# Side-chain swaps in a minibinder against PurQ

Target, bacterial phosphoribosylformylglycinamidine synthase subunit PurQ: MKFGVVVFPGSNCDRDMVDALTGLGYQVDTIWHKDSSLAGFSPEEDCIVLPGGFSFGDYLRCGSIARFSPVMIAITEFARQGGRVLGICNGFQILCESGLLPGVLLQNTNVKFICKNAWIKSERSGVVYKIPIAHGEGQYYIDTDGLEELRRDGQVLYRYCNEAGEVRPEFAPNGSLDGIAGICNKEGNVVGMMPHPERASSVFLKNEDGVGILEELFELVAKP

Starting binder, 91 residues: SSPKERVIELLYQLQDEIRKEKTDFQRAIRLLLQMRQIVKENGGFSDDFKLNIVESIELAKQGKMETDEGVIQQIKKEILDIIEQMLDDLQ

This is the structural model for those sequences.
């Protein structure tokens, strides 16, 4: 499995993602946001990553219009062919705005930039992880019919919780609907989440839960 | 003074710098790097505190490079939000 990490001007989280995946022993290439082709990536085997970590200004200039970029057109086709796509933080926002994932990300309910570790529970495994969040617009929202559909189709992957794994509205720091921290599309190949597993493995922070989530998200059943 | 007291003093100096009409982001970065060094050399600081330092450094670097005044004001707000979290953590 090879990872393609998309690079937008001014993004710093692409480096953290490249470092995290390379440290796990994966082949990682970077993809420039103006590239119109993913010819080096196989939809059957490979994964494309949209990192977050845009400054507010970089998101205004590049991230907010990313859905129109040549790379996003190519990624949309890659995903249609069953290719794996992961969006982290702003990358999740781009996936929602591009229509590859349902819902939207709104301003945090407390109107504050939140920077802390959050407890999240995997809906698939029941494992509770402690993962960094850093955002001002992390509140996931979808209408009532959309939420019922997400639940019915098993599309909710992670929910904010306490250390014991209890999911309650007060444990979602940003106010996300139903405590949603991460979702997938109906096919299960496009995944978006607000927490930053790639930051957990940084030299200063050193958090093993970031590895566990990355492995779970991609079903990385074969490490090299 | 204690490592905690030294960090609190640096946080107030940082807060004062960010609140200036014309912020010196290079000074803000230097204050944050001093905090990071103290935290690296001493125990008693939470993982959240360490994250707050890392994110504040990145925001300050962004502010240093930014020319749009509206974007600068948003960056300053985000740093002030994090300073508030850091001060609350040290209570």
């Amino acid at each position: 499995m090879k990872f393609g990490v998309v690079v937008f001007p001014g993004s710093n989280c692409d480096r953290d993602m490249v470092d995290a995946l390379t440290g796990l022993g994966y082949q990682v290439d970077t993809i420039w946001h103006k590239d119109s082709s993913l010819a080096g990536f196989s939809p059957e085997e490979d994964c494309i990553v949209l990192p977050g970590g845009f400054s507010f200004g970089d998101y205004l200039r590049c991230g907010s219009i990313a859905r129109f970029s040549p790379v996003m057109i190519a990624i949309t086709e890659f995903a249609r062919q069953g290719g794996r796509v992961l969006g982290i933080c702003n990358g999740f926002q781009i996936l929602c705005e591009s229509g590859l994932l349902p819902g939207v990300l709104l301003q945090n309910t407390n109107v504050k930039f939140i920077c802390k570790n959050a407890w999240i529970k995997s809906e698939r495994s029941g494992v509770v992880y402690k993962i960094p969040i850093a955002h001002g617009e992390g509140q996931y929202y979808i209408d009532t019919d959309g939420l019922e559909e997400l639940r019915r189709d098993g599309q909710v992957l992670y929910r904010y919780c306490n250390e014991a794994g209890e999911v309650r509205p007060e444990f979602a720091p940003n106010g996300s609907l139903d405590g949603i921290a991460g979702i997938c599309n109906k096919e299960g190949n496009v995944v978006g989440m607000m927490p930053h597993p790639e930051r957990a493995s940084s030299v200063f922070l050193k958090n093993e839960d970031g590895v566990g989530i990355l492995e779970e998200l991609f079903e990385l059943v074969a490490k090299p | 003074s204690s490592p905690k007291e030294r960090v609190i003093e640096l946080l107030y100096q940082l807060q004062d710098e960010i609140r200036k009409e014309k912020t010196d982001f290079q000074r803000a970065i230097r204050l944050l790097l001093q905090m990071r060094q103290i935290v690296k050399e001493n125990g008693g600081f939470s993982d959240d505190f360490k994250l707050n330092i890392v994110e504040s450094i990145e925001l300050a670097k962004q502010g240093k490079m930014e020319t749009d005044e509206g974007v600068i004001q948003q960056i300053k707000k985000e740093i002030l939000d994090i300073i508030e979290q850091m001060l609350d953590d040290l209570q």

The site on PurQ centers on Phe113 and the strand carrying Cys115, with Arg199 nearby, and extends to loops bearing Phe56 and Phe204. Binder helices 3 and 4 cover most of it, while helix 2 reaches the target's Phe204. Every structure and outcome here is computed, and none is measured. Each round is compared with the parent sequence, the best design so far.

## Round 1: E78Y

Binder Glu78, on helix 4, rests against target Phe113. Put simply, E78Y is predicted to make the binder stick more tightly. The tyrosine also reaches target Phe56 and Gly136, and its ring probably suits this aromatic patch better than a carboxylate does. The swap is carried forward.

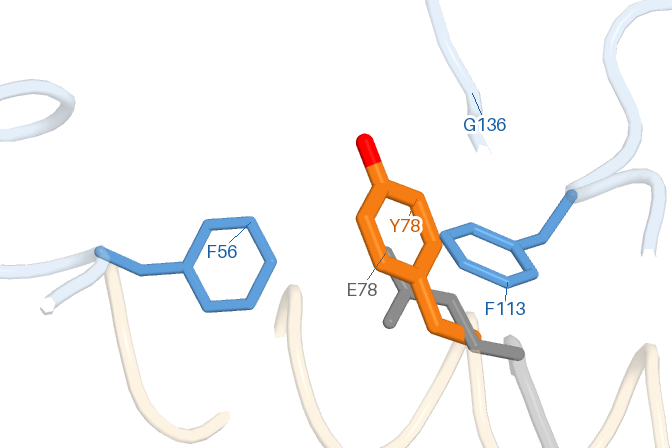
E78Y beside target Phe56, Phe113 and Gly136, with the old side chain gray, the new one orange and target residues blue. Only one of the repeated predictions is pictured each time, with dashes for its possible hydrogen bonds; the text goes by what most predictions agree on, which may be fewer bonds.

## Round 2: R36K

Binder Arg36, on helix 2, lies against target Phe204. When R36K enters the parent sequence, predicted binding is essentially unchanged. Lysine keeps the contact, suggesting that either long, positive side chain serves. Arginine stays.

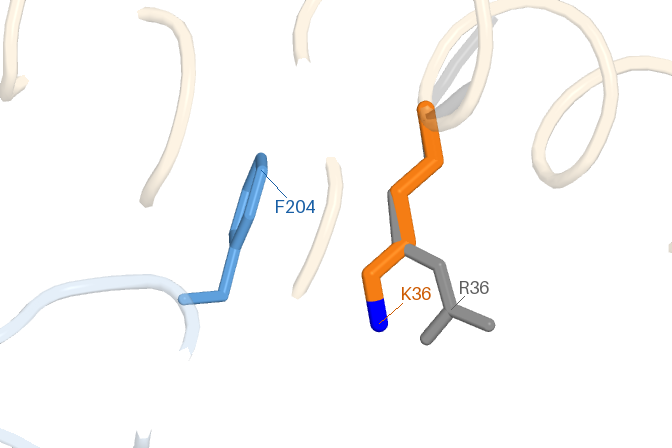
R36K beside target Phe204.

## Round 3: R36L and K50F

Binder Arg36 and Lys50, the latter on helix 3, both touch target Phe204. Calculations indicate that these swaps strongly disfavor complex formation. No reliable pose emerges, so the new contacts are unknown and neither swap can be singled out. Both are dropped.

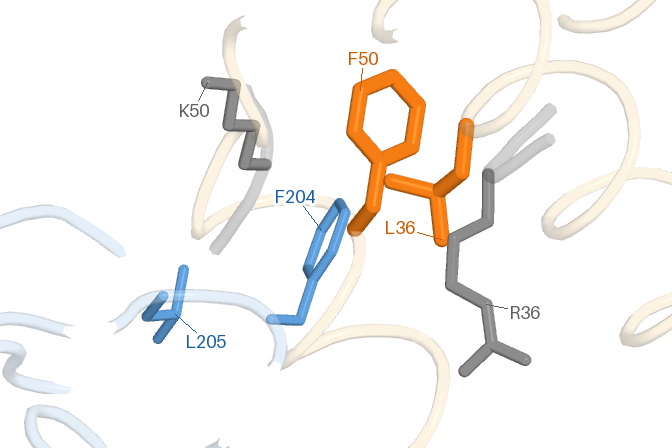
R36L and K50F, laid onto the parent's pose, near target Phe204 and Leu205.

## Round 4: K50V

Here binder Lys50, a neighbor of target Phe204, changes alone. The predicted outcome against the parent sequence is a large loss. The variant cannot be placed with confidence. Valine may lack the reach or charge needed, or its branching may strain the helix. Lysine stays.

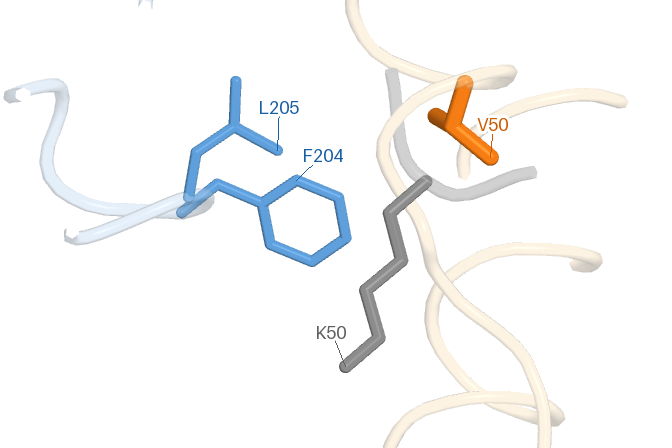
K50V, laid onto the parent's pose, near target Phe204 and Leu205.

## Round 5: Y78Q

Binder Tyr78 touches target Phe56, Phe113 and Gly136. In the modelled complex, Y78Q binds less favorably than the parent sequence. Glutamine retains only Phe113, as glutamate did, so tyrosine's advantage likely comes from its ring more than from removing a charge. Tyrosine stays.

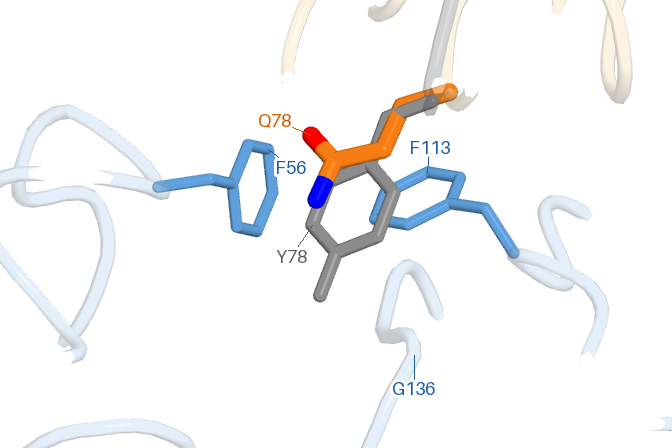
Y78Q beside target Phe56, Phe113 and Gly136.

## Round 6: N52Q and E58D

On binder helix 3, Asn52 grazes target Cys115, and Glu58 hydrogen-bonds to the backbone of target Asn12. The short version for this pair: likely better binding.

The longer Gln52 meets Cys115 and hydrogen-bonds to its backbone. The shorter Asp58 still bonds to Asn12 and adds a salt bridge to target Arg199. Both lengths plausibly position their polar groups better, though the credit cannot be divided. Both swaps are carried forward.

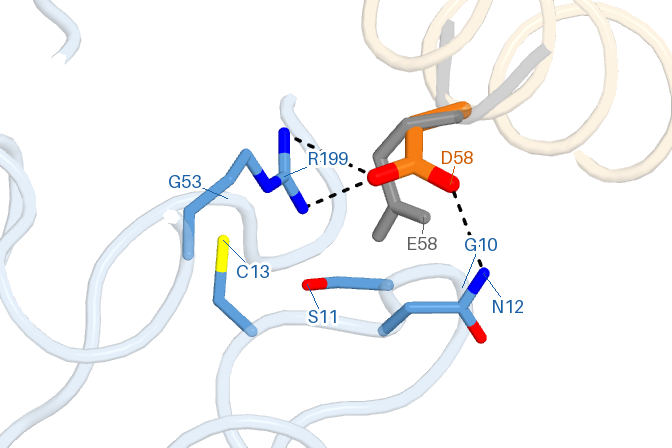
E58D with nearby target residues, including Asn12 and Arg199.

## Round 7: D48E and L59I

On binder helix 3, Asp48 touches target Lys116 and hydrogen-bonds to the backbone and side chain of target Asn117, while Leu59 touches target Phe113. Put simply, the pair is expected to loosen binding. Glu48 keeps its neighbors but loses the hydrogen bonds, which may outweigh Ile59's added contact with target Phe56. Neither swap is kept.

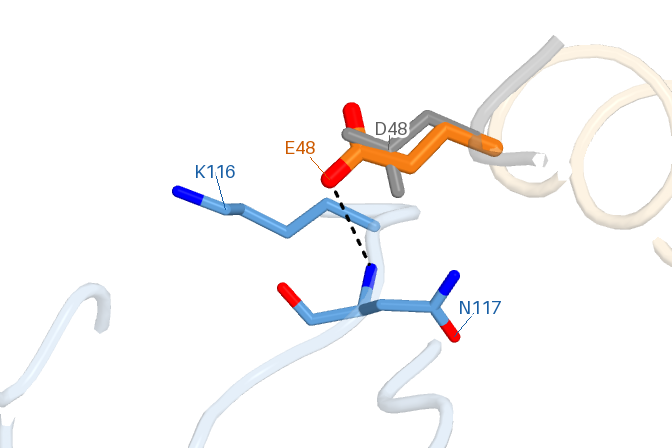
D48E beside target Lys116 and Asn117.

## Round 8: K40A and Q52Y

Binder Lys40, on helix 2, leans on target Phe204, and binder Gln52 bonds to the backbone of target Cys115. When both swaps are introduced, predicted binding is greatly weakened. Alanine hardly reaches Phe204. Tyrosine still touches Cys115, but its backbone loses the bonds from binder positions 52 and 85, perhaps through crowding. Either swap could be responsible, and both are dropped.

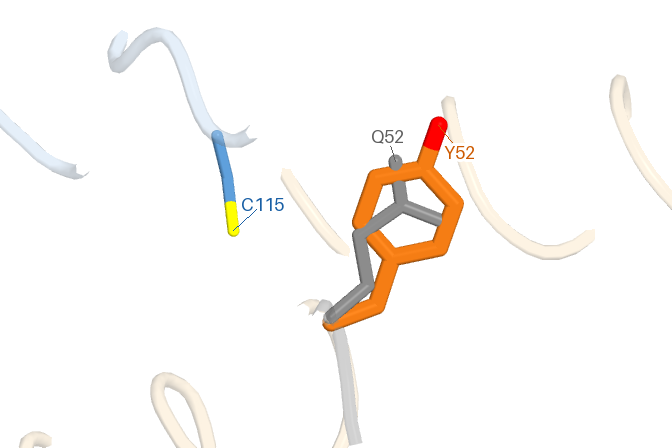
Q52Y beside target Cys115.

## Round 9: K50I and V71M

Binder Lys50 contacts target Phe204, and Val71, on helix 4, contacts target Leu60. The calculations put this pair far behind the parent sequence in forming the complex. There is no dependable pose to inspect. The resemblance to K50V casts suspicion on K50I, though V71M is untested alone. The parent sequence stands.

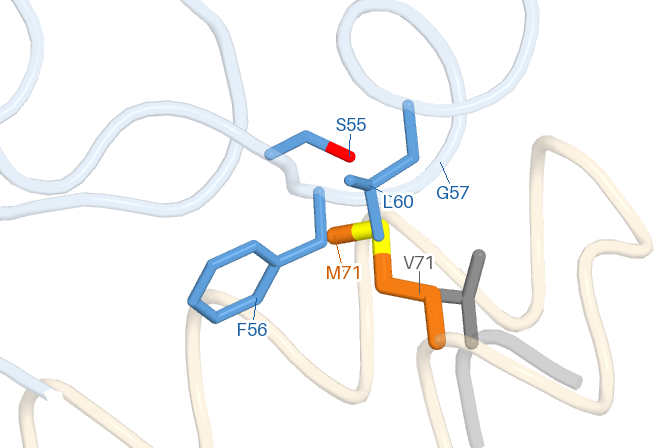
V71M, laid onto the parent's pose, near target Phe56, Gly57 and Leu60.

## Round 10: R30D and R36K

On binder helix 2, Arg30 makes no lasting target contact, and Arg36 touches target Phe204. The predicted outcome against the parent sequence is a gain.

Asp30 also lacks a steady partner and Lys36 keeps Phe204, so contacts do not explain the result. R36K is neutral in round 2, which hints at an electrostatic effect of R30D, but the parent sequence has since changed. Both swaps are carried forward.

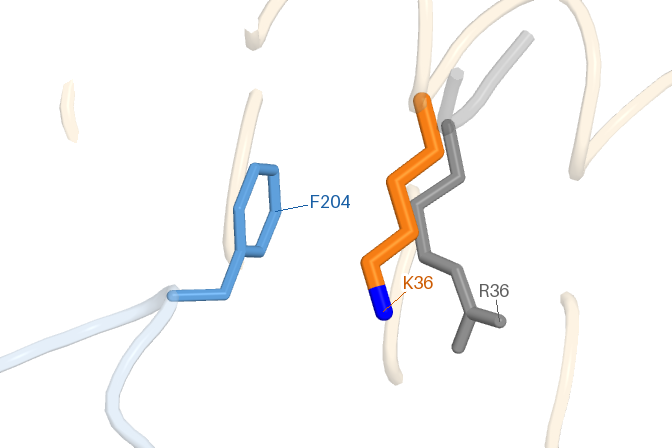
R36K next to target Phe204.

## Round 11: V39Y and E55M

Binder Val39, on helix 2, touches target Phe204. Glu55, on helix 3, sits against target Phe113, Cys115 and Ala134 and forms a salt bridge with target Arg199. In the modelled complex, the variant binds less favorably. Met55 preserves the packing without the bridge, while binder Tyr39 and Lys36 both lose Phe204. Either disruption could account for the drop, and neither swap is kept.

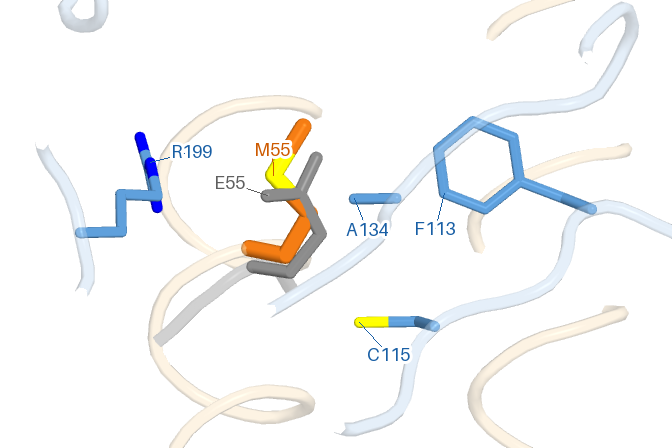
E55M among target Phe113, Cys115, Ala134 and Arg199.

## Round 12: K40Q and V71F

Binder Lys40 meets target Phe204, and binder Val71 meets target Gly57 and Leu60. The short version: likely no change in binding. Gln40 holds its contact, and Phe71 shifts to target Phe56 and Arg61. Both positions may be tolerant, unless opposing effects cancel. The parent sequence stands.

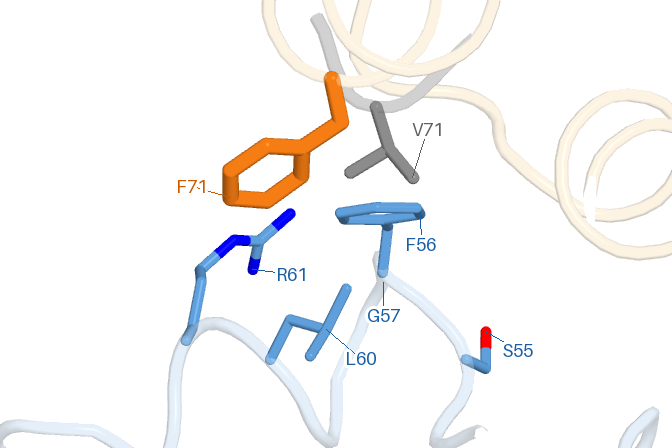
V71F near target Phe56, Gly57, Leu60 and Arg61.

## Round 13: E55W and Y78I

Binder Glu55 pairs with target Arg199, and binder Tyr78 now rests on target Phe113 and Gly136. Put simply, these swaps are predicted to make the binder stick less tightly. Trp55 reaches target Phe54 and His196 but cannot form the salt bridge, and Ile78 keeps only Phe113. Added bulk apparently does not make up for the lost charge pair and tyrosine ring. Both swaps are dropped.

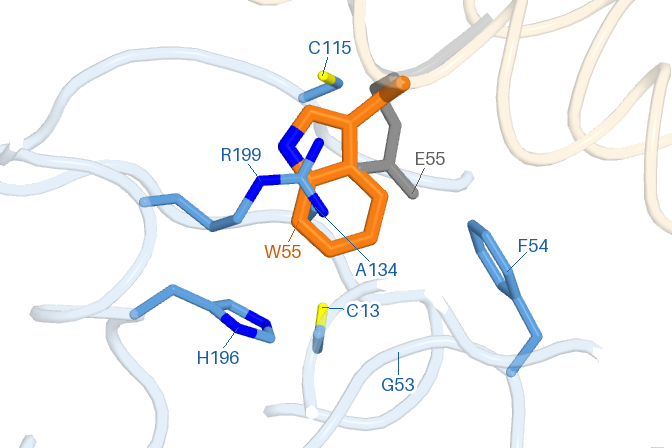
E55W among target Phe54, Cys115, Ala134, His196 and Arg199.

## Round 14: Q62L

Binder Gln62, on helix 3, hydrogen-bonds to the backbone of target Gly53. When Q62L is introduced, computed binding stays about the same. Leucine instead touches target Gly10, so the bond seems dispensable or offset by packing. Glutamine stays.

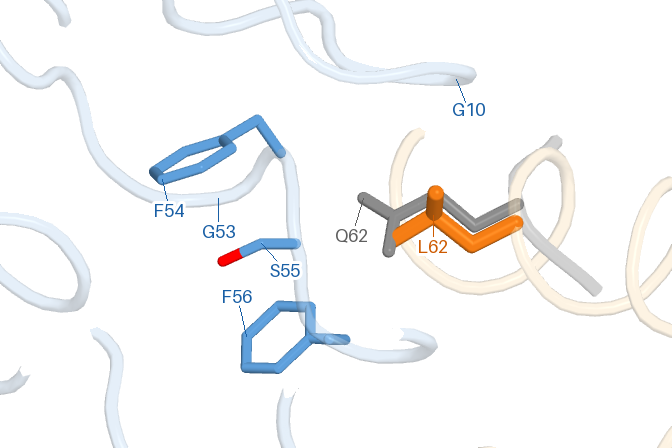
Q62L near target Gly10, Gly53 and Phe56.

## Round 15: L51P and Y78R

Binder Leu51, on helix 3, nestles among target Cys115, Lys116, Pro132 and Leu205, while binder Tyr78 covers target Phe113 and Gly136. Calculations indicate that the pair strongly disfavors complex formation.

Pro51 retains only Pro132 and Leu205 and, lacking a backbone NH, probably disturbs the helix. Arg78 touches target Phe56 and Phe113 and pairs with target Glu137, but binder Asp81 loses its bridge to target Lys112. The swaps' effects cannot be separated, and neither is kept.

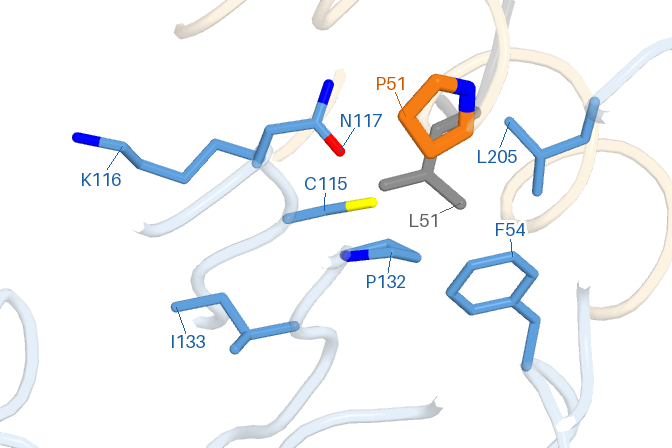
L51P among target Cys115, Lys116, Pro132 and Leu205.

## Round 16: D48F and I82W

Binder Asp48 hydrogen-bonds to target Asn117, and Ile82, on helix 4, fits against target Phe113 and Cys115. The predicted outcome is a heavy loss relative to the parent sequence. No trustworthy pose results. Phenylalanine cannot supply aspartate's hydrogen bonds and tryptophan may be too large, but both explanations are conjecture. The pair is dropped.

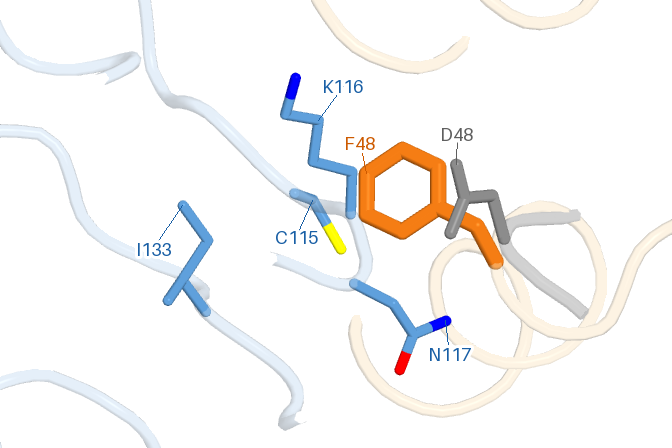
D48F, laid onto the parent's pose, near target Lys116 and Asn117.

## Round 17: D81L

Binder Asp81, on helix 4, forms a salt bridge with target Lys112 and hydrogen-bonds to the backbone of target Phe113. In the modelled complex, D81L binds far less favorably. Leucine makes neither bond and only brushes Phe113. Binder Lys77 also loses its bond to the backbone of target Val111, and binder Tyr78 leaves target Gly136, suggesting that the aspartate anchors this stretch of helix. Aspartate stays.

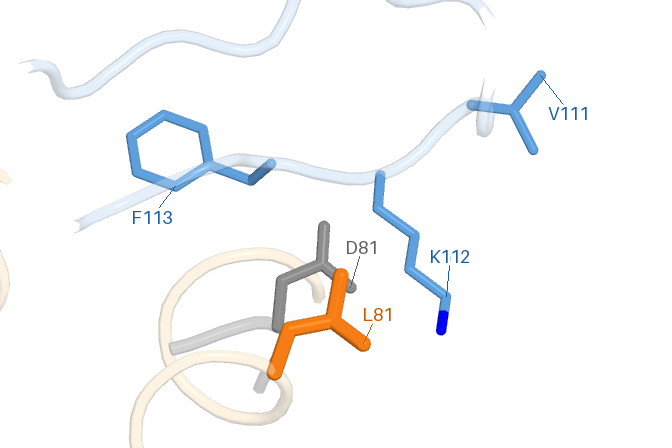
D81L beside target Val111, Lys112 and Phe113.

## The best design and what PurQ wants

The best design comes from round 10, carries E78Y, N52Q, E58D, R30D and R36K, and is predicted to bind far better than the start, with a confidently modelled interface.

Final sequence: SSPKERVIELLYQLQDEIRKEKTDFQRAIDLLLQMKQIVKENGGFSDDFKLQIVESIDLAKQGKMETDEGVIQQIKKYILDIIEQMLDDLQ

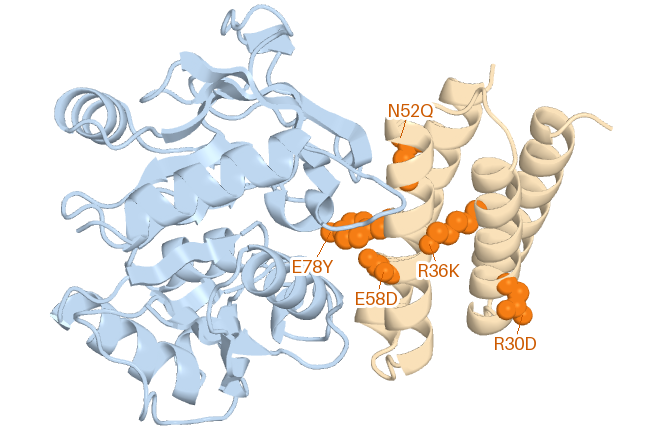
The final complex, with the target pale blue, the binder pale orange and side chains that differ from the start as orange spheres.

The predictions favor a binder that covers the target's exposed aromatic rings and hydrogen-bonds along its backbone from Val111 to Asn117. Single swaps give the clearest preferences in the binder: an aromatic Tyr78 against target Phe113, an acidic Asp81 by target Lys112, and Lys50 beside target Phe204.

Paired swaps support, less directly, binder Asp48 and Gln52 as partners for the target strand, acids at 55 and 58 facing target Arg199, and aliphatic Leu51 and Ile82 around target Cys115. Binder positions 36 and 62, and perhaps 40 and 71, allow some variation.

The predictions argue against hydrophobic replacements for binder Lys50 or Asp81 and, more tentatively, against proline in helix 3 or large rings at 48, 52, 55 and 82. Where a polar side chain already bonds to the target's central strand or to Arg199, they favor preserving that bond over adding bulk.